Binder design against a MarR family regulator

The target is a MarR family DNA-binding transcriptional regulator from Gammaproteobacteria.

Target sequence: MNNIEPIYDILERITTLYRNEVRLIGIEHGLHPVHLEVIYFLSRCNKYSDTPAAVTEFLGITKGTTSQSISLLETKGYIYKKKDPIDRRVSHLVLTPQGQAIAKKAIPPQSFKQGLESLGDESAQLKTQLEALLKNIQYSNESASFGLCKTCKFHTPMSDEHFYCALTKETLVKDFGELICREHTESK

Starting binder sequence: MSRRNRRAVRAAMRQIEADFPGRYRYLARLARDSDDDPDFLYDLHYYVKRQLRFYIDNIDDDNKDEYMRDIDDLADYFIERLRREAR

A model of the two together, with the target as the first chain:
Amino acid sequence: MNNIEPIYDILERITTLYRNEVRLIGIEHGLHPVHLEVIYFLSRCNKYSDTPAAVTEFLGITKGTTSQSISLLETKGYIYKKKDPIDRRVSHLVLTPQGQAIAKKAIPPQSFKQGLESLGDESAQLKTQLEALLKNIQYSNESASFGLCKTCKFHTPMSDEHFYCALTKETLVKDFGELICREHTESK
Amino acid sequence: MSRRNRRAVRAAMRQIEADFPGRYRYLARLARDSDDDPDFLYDLHYYVKRQLRFYIDNIDDDNKDEYMRDIDDLADYFIERLRREAR
């Protein structure tokens, strides 16, 4: 049984539905969907991943769109820039309290949340299957994984409260493991 | 940059490609698509320096301190080589 076209059709329809919901929420705040996507990514990513280049790569948008979006979000008070403490040529993007608030309200959209909640325990299996598909597409496209820190090859458990990142040589609080990392590496 | 430093970078690139082929492909794509925009060039440098520090920390080499002092030059050469490979 060939499931390629049916699965593509379903994903396309799901994506269309939640993008329309995000667009409507954006109108209420004078924002386009891409601005909300930037805010949400910044709310979900770790401190290694909060740069303009990481935003560009994760969202698959142009550098120009990234720069314009960042400027607008800064002007509207949703983000600010902070220089890296070691390499001052690198800029980090930080959500303001206003940015954090809109991230919580807007994304993921309410219908998406409710749909997944209705699946109950089956949502864990859906997550696993979608991760497998995503991984295969990323290999084909030479794309970064942008996976959760806790599933990274370099994630080394230490205690109930902390873990060690073997790549950056830093001890991190357990909740950091729930964040998206641009340097995420699959085990081989 | 010294011949020793260039050899160290080439060895690091080979080891990263062997151990982390997905990450190596990603770095190569970033270098291929890179331009002179400071926000993106310096981010690539930062990313490459983290990979180089990881490699240097894990080799048995008497020159580790020299490589760390020269890390910006090593990153420049790493990116240069990635760009040549992408042609």

All structures and effects on binding described here are computed predictions, not laboratory measurements.

1. Problem: What happens when the binder's second helix takes R23T and R29Y? Its Arg23 forms a salt bridge with target Glu183 and hydrogen bonds along Glu183–Thr185, while its Arg29 pairs with target Glu57 and contacts Glu142. Solution: The pair is expected to reduce affinity sharply. No reliable binding arrangement emerges, perhaps because two positive charges facing an acidic surface disappear together.

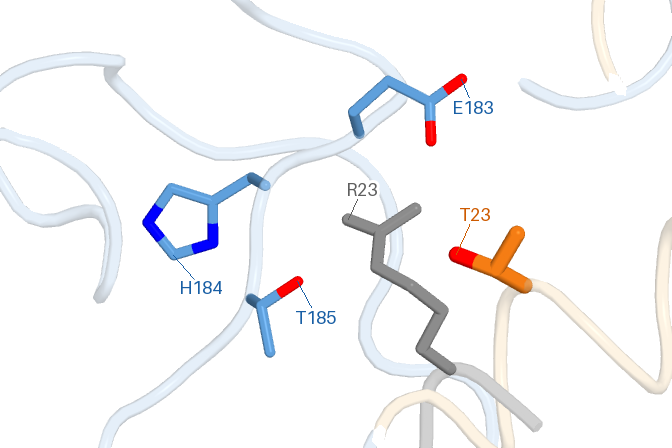
R23T near target Glu183, His184 and Thr185, with the old side chain gray, the new one orange and target residues blue. Here and below, any dashes link polar atoms that lie close in one sampled model; the text goes by what most predictions agree on, which may be fewer bonds.

2. Problem: How does the starting binder fare with R23I and F54E? Arg23 holds target Glu183–Thr185, and Phe54, on the third helix, rests against target Phe154, Ala166 and Leu167. Solution: A large reduction in affinity is expected, and the binder's placement becomes uncertain. Isoleucine lacks side-chain hydrogen bonds and glutamate suits a greasy patch poorly, so either could be responsible.

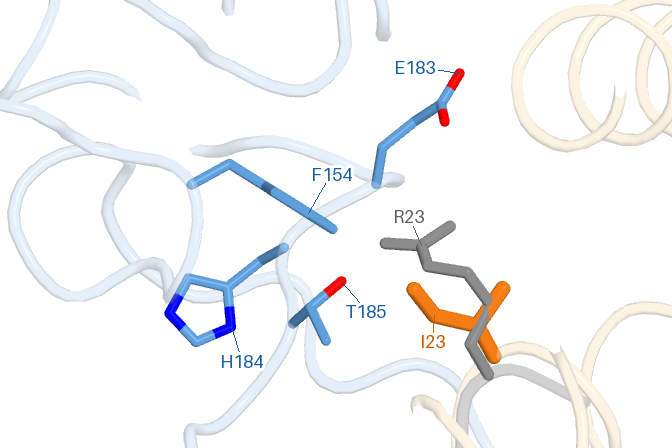
R23I, overlaid on the earlier pose, near target Phe154 and Glu183–Thr185.

3. Problem: What follows from R29Y with Y42I? Binder Arg29 pairs with target Glu57, and Tyr42, on the third helix, lies against target Arg89. Solution: This candidate is expected to reduce affinity. Its position is unresolved, though losing a charge pair or a ring suited to lying against arginine could matter.

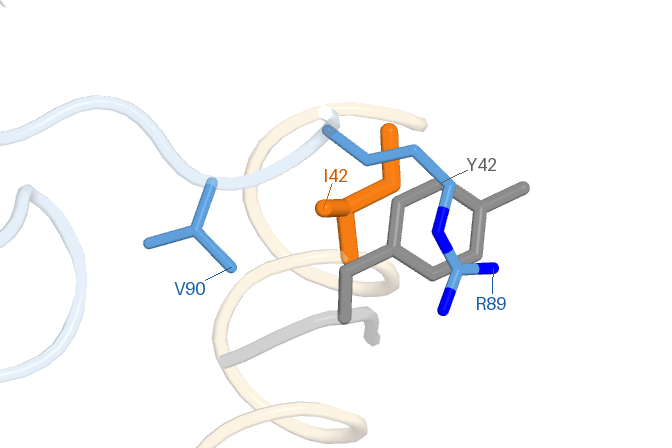
Y42I near target Arg89 and Val90.

4. Problem: What do R23E and D57S do? Binder Arg23 pairs with target Glu183, and Asp57, on the third helix, touches target Lys169. Solution: Affinity is expected to fall steeply, with no dependable complex predicted. Repulsion from Glu183 is a plausible cause, but the serine may contribute.

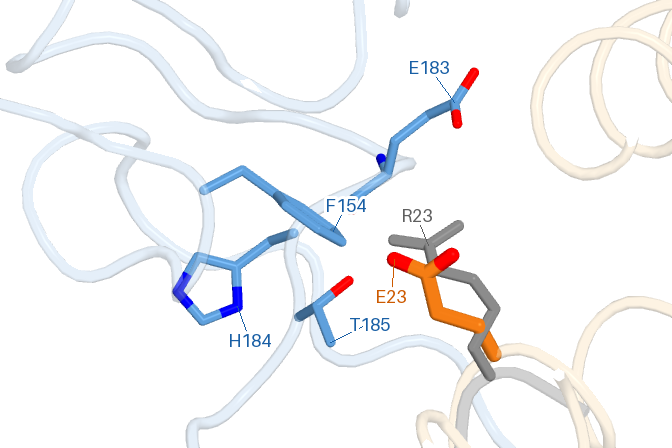
R23E, superimposed on the earlier pose, near target Phe154 and Glu183–Thr185.

5. Problem: What is the effect of Y46W with E85L? Binder Tyr46, on the third helix, hydrogen bonds to target Asp84 and touches Val90, while Glu85, on the fourth, makes no lasting target contact. Solution: These mutations are expected to enhance affinity, and the candidate becomes the running best. Trp46 lies against target Tyr48, Thr51, Val90 and His92, and binder His45 gains a hydrogen bond to Arg89, although Arg23 loses its salt bridge. The larger ring probably fills this site better, but Leu85, which stays off the interface, may also help.

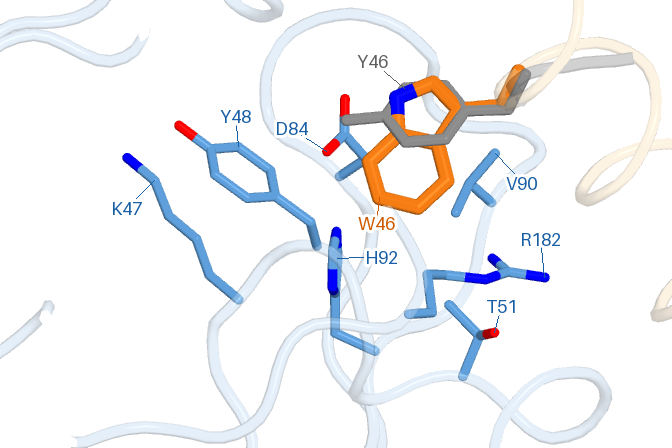
Y46W among target Tyr48, Thr51, Asp84, Val90 and His92.

6. Problem: How does the running best respond to R50M and F54M, both on the third helix? Arg50 pairs with target Glu183, and Phe54 covers target Phe154, Ala166 and Leu167. Solution: The expected result is greatly reduced affinity, without a trustworthy docking position. Flexible, neutral methionine may be a poor substitute for the charge, the ring or both.

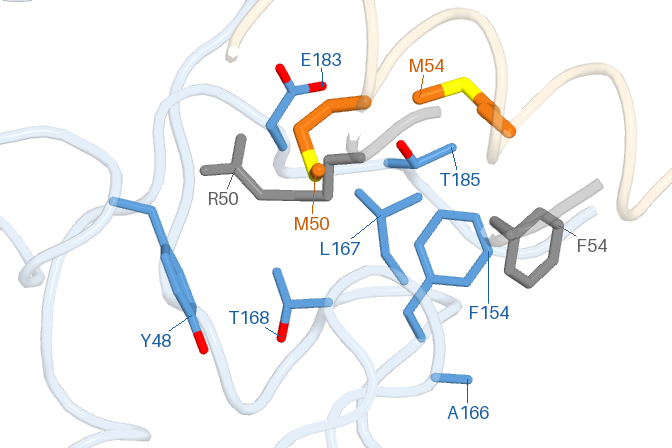
R50M and F54M near target Phe154, Ala166, Leu167 and Glu183.

7. Problem: What does Q51R do on the third helix, where Gln51 hydrogen bonds to target Glu183? Solution: It is expected to enhance affinity and joins the running best. Arg51 forms a salt bridge with Glu183 and reaches target Leu167, while binder Tyr47 gains a hydrogen bond to Glu183. Arginine's charge and length likely outweigh the contacts lost with target Lys153 and Thr185.

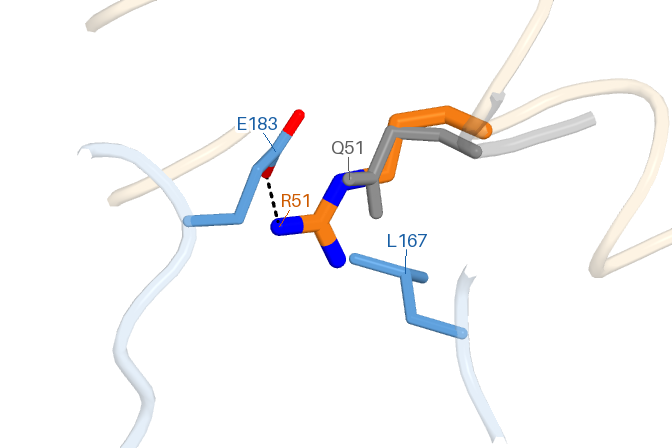
Q51R beside target Leu167 and Glu183.

8. Problem: What comes of lengthening a third-helix acid with D43E? Asp43 hydrogen bonds to target Thr51, touches Ala53 and pairs with Arg182. Solution: Reduced affinity is expected. Glu43 keeps those interactions and adds contact with target Pro52 and a hydrogen bond to Ala53's backbone, so the contacts do not explain the result. The longer chain may fit with more strain.

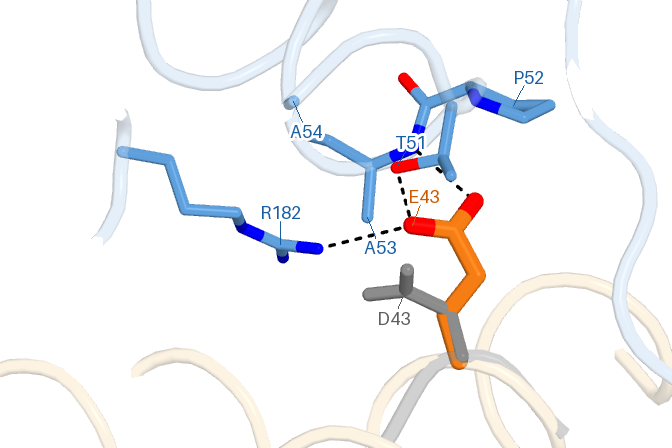
D43E beside target Thr51, Pro52, Ala53 and Arg182.

9. Problem: How do R23M and R29Y affect the running best? Its Arg23 now hydrogen bonds to the backbone of target His184, and Arg29 pairs with target Glu57. Solution: Together they are expected to reduce affinity substantially. Neither replacement keeps a stable target contact, and binder Tyr47 loses its hydrogen bond to Glu183. A new salt bridge from binder Asp57 to target Lys169 apparently cannot compensate.

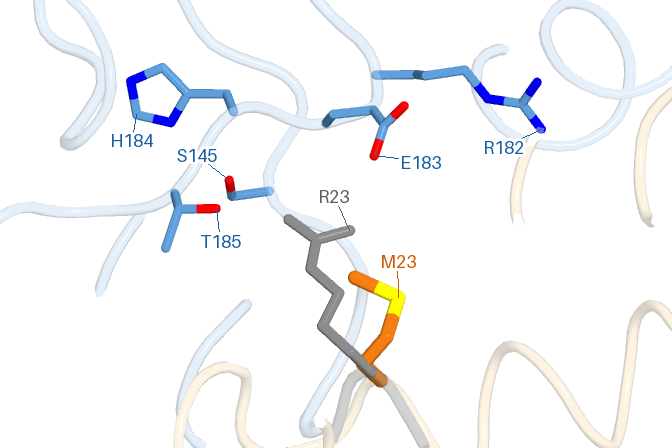
R23M near target Ser145 and Arg182–Thr185.

10. Problem: What happens with W46R, given that binder Trp46 lies against target Tyr48, Thr51, Val90 and His92? Solution: The mutation is expected to reduce affinity. Arg46 pairs with target Asp84 and still touches Val90, but gives up the ring's other partners. Broad packing seems more valuable here than a charge pair.

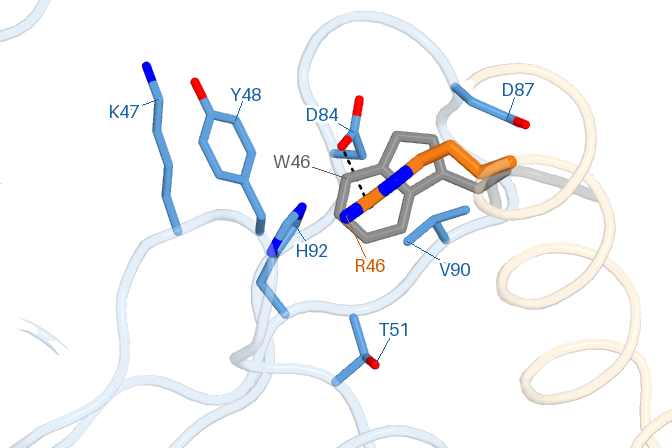
W46R among target Tyr48, Thr51, Asp84, Val90 and His92.

11. Problem: What results from Y42H with R50E? Binder Tyr42 leans on target Arg89, while Arg50 pairs with target Glu183 and sits near the like-charged Arg182. Solution: Expected affinity drops a long way, and the binder cannot be placed with confidence. Glu50 might attract Arg182, but it would likely repel Glu183; the histidine's share is unknown.

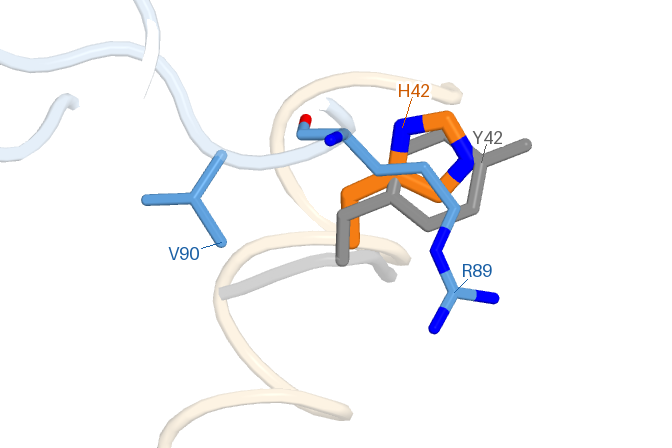
Y42H near target Arg89 and Val90.

12. Problem: What do Y26H and D57Y bring? Binder Tyr26, on the second helix, touches target Glu57, and binder Asp57 touches target Lys169. Solution: They are expected to reduce affinity. Both contacts persist and His26 adds a hydrogen bond to Glu57, but binder Tyr47 loses its bond to Glu183. That loss, or removing an acid beside Lys169, may account for the decline.

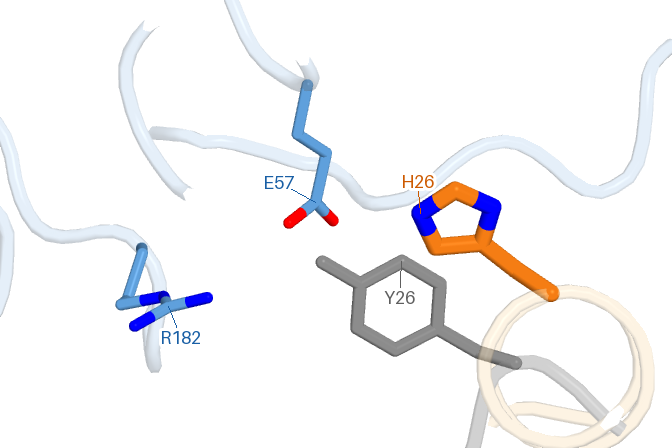
Y26H near target Glu57 and Arg182.

13. Problem: How does Y42R fare alone, replacing the binder ring that rests on target Arg89? Solution: Affinity is expected to be reduced. Arg42 still touches Arg89, bringing like charges together, and binder Phe40 loses contact with target Pro52. With the isoleucine and histidine candidates, this suggests a preference for tyrosine.

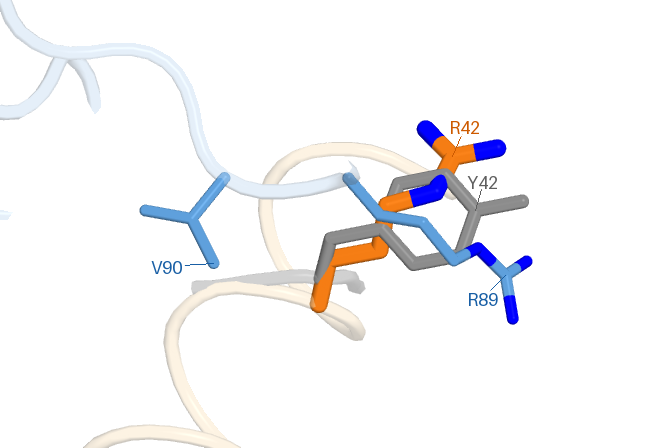
Y42R beside target Arg89 and Val90.

14. Problem: What does R23E do by itself, where binder Arg23 hydrogen bonds to the backbone of target His184? Solution: It is expected to reduce affinity. Glu23 only grazes target Thr185, and binder Tyr47's bond to Glu183 disappears. Like threonine, isoleucine and methionine, glutamate lacks arginine's long, positive hydrogen-bond donor, which this stretch appears to favor.

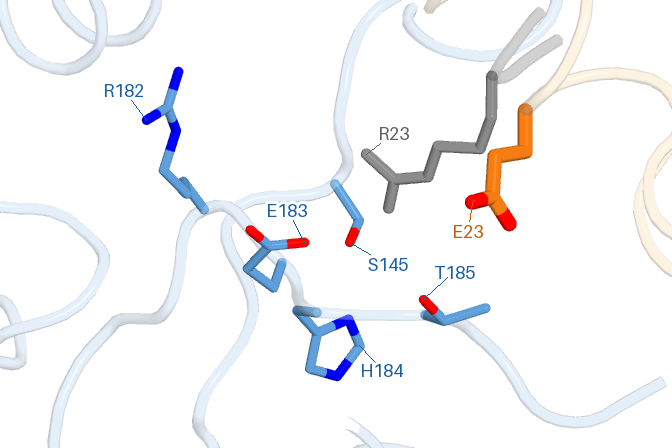
R23E near target Ser145 and Arg182–Thr185.

15. Problem: What follows from Y26M and F40W? Binder Tyr26 touches target Glu57, and Phe40, on the third helix, covers target Pro52, Ala53, Thr56 and Lys63. Solution: Enhanced affinity is expected, making this the running best. Met26 touches target Glu57 and Ala144, while Trp40 trades Thr56 for Thr66. Binder Leu30 and Asp37 also meet target Glu57 and Lys63, respectively. Better packing may offset binder Asp33's approach to the like-charged Glu57, though neither mutation can be credited alone.

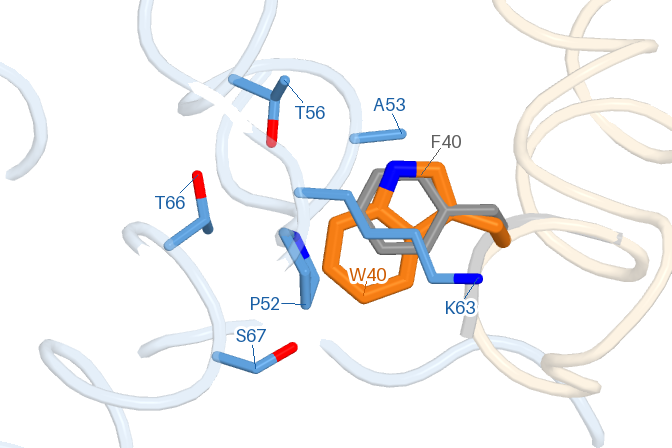
F40W among target Pro52, Ala53, Thr56, Lys63 and Thr66.

The best design overall carries Y26M, F40W, Y46W, Q51R and E85L. Its complex is confidently predicted, and its expected affinity is far above that of the start.

Final binder sequence: MSRRNRRAVRAAMRQIEADFPGRYRMLARLARDSDDDPDWLYDLHWYVKRRLRFYIDNIDDDNKDEYMRDIDDLADYFIERLRRLAR

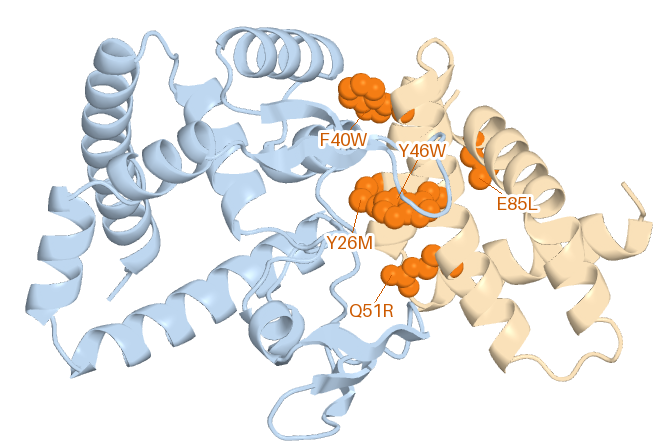
The final complex, with the target pale blue, the binder pale orange and side chains that differ from the start as orange spheres.

The predictions favor a binder whose second and third helices combine positive charges with broad rings. Arginines at binder positions 23, 50 and 51 surround target Glu183 and its neighbors, supported by Tyr47, while Arg29 pairs with target Glu57. Tryptophan suits position 46, against target Tyr48, Val90 and His92, and Trp40 together with Met26 suits the surface around target Pro52, Glu57 and Lys63. Tyr42 is preferred beside target Arg89, and the short acid Asp43 beside Thr51 and Arg182. Phe54 covers target Phe154 and Leu167, and Asp57 pairs with Lys169.

The predictions disfavor acids near target Glu183, arginine at binder positions 42 and 46, and a longer acid at 43. Replacing Arg29, Arg50, Phe54 or Asp57 also looks costly, although each was changed only alongside another mutation.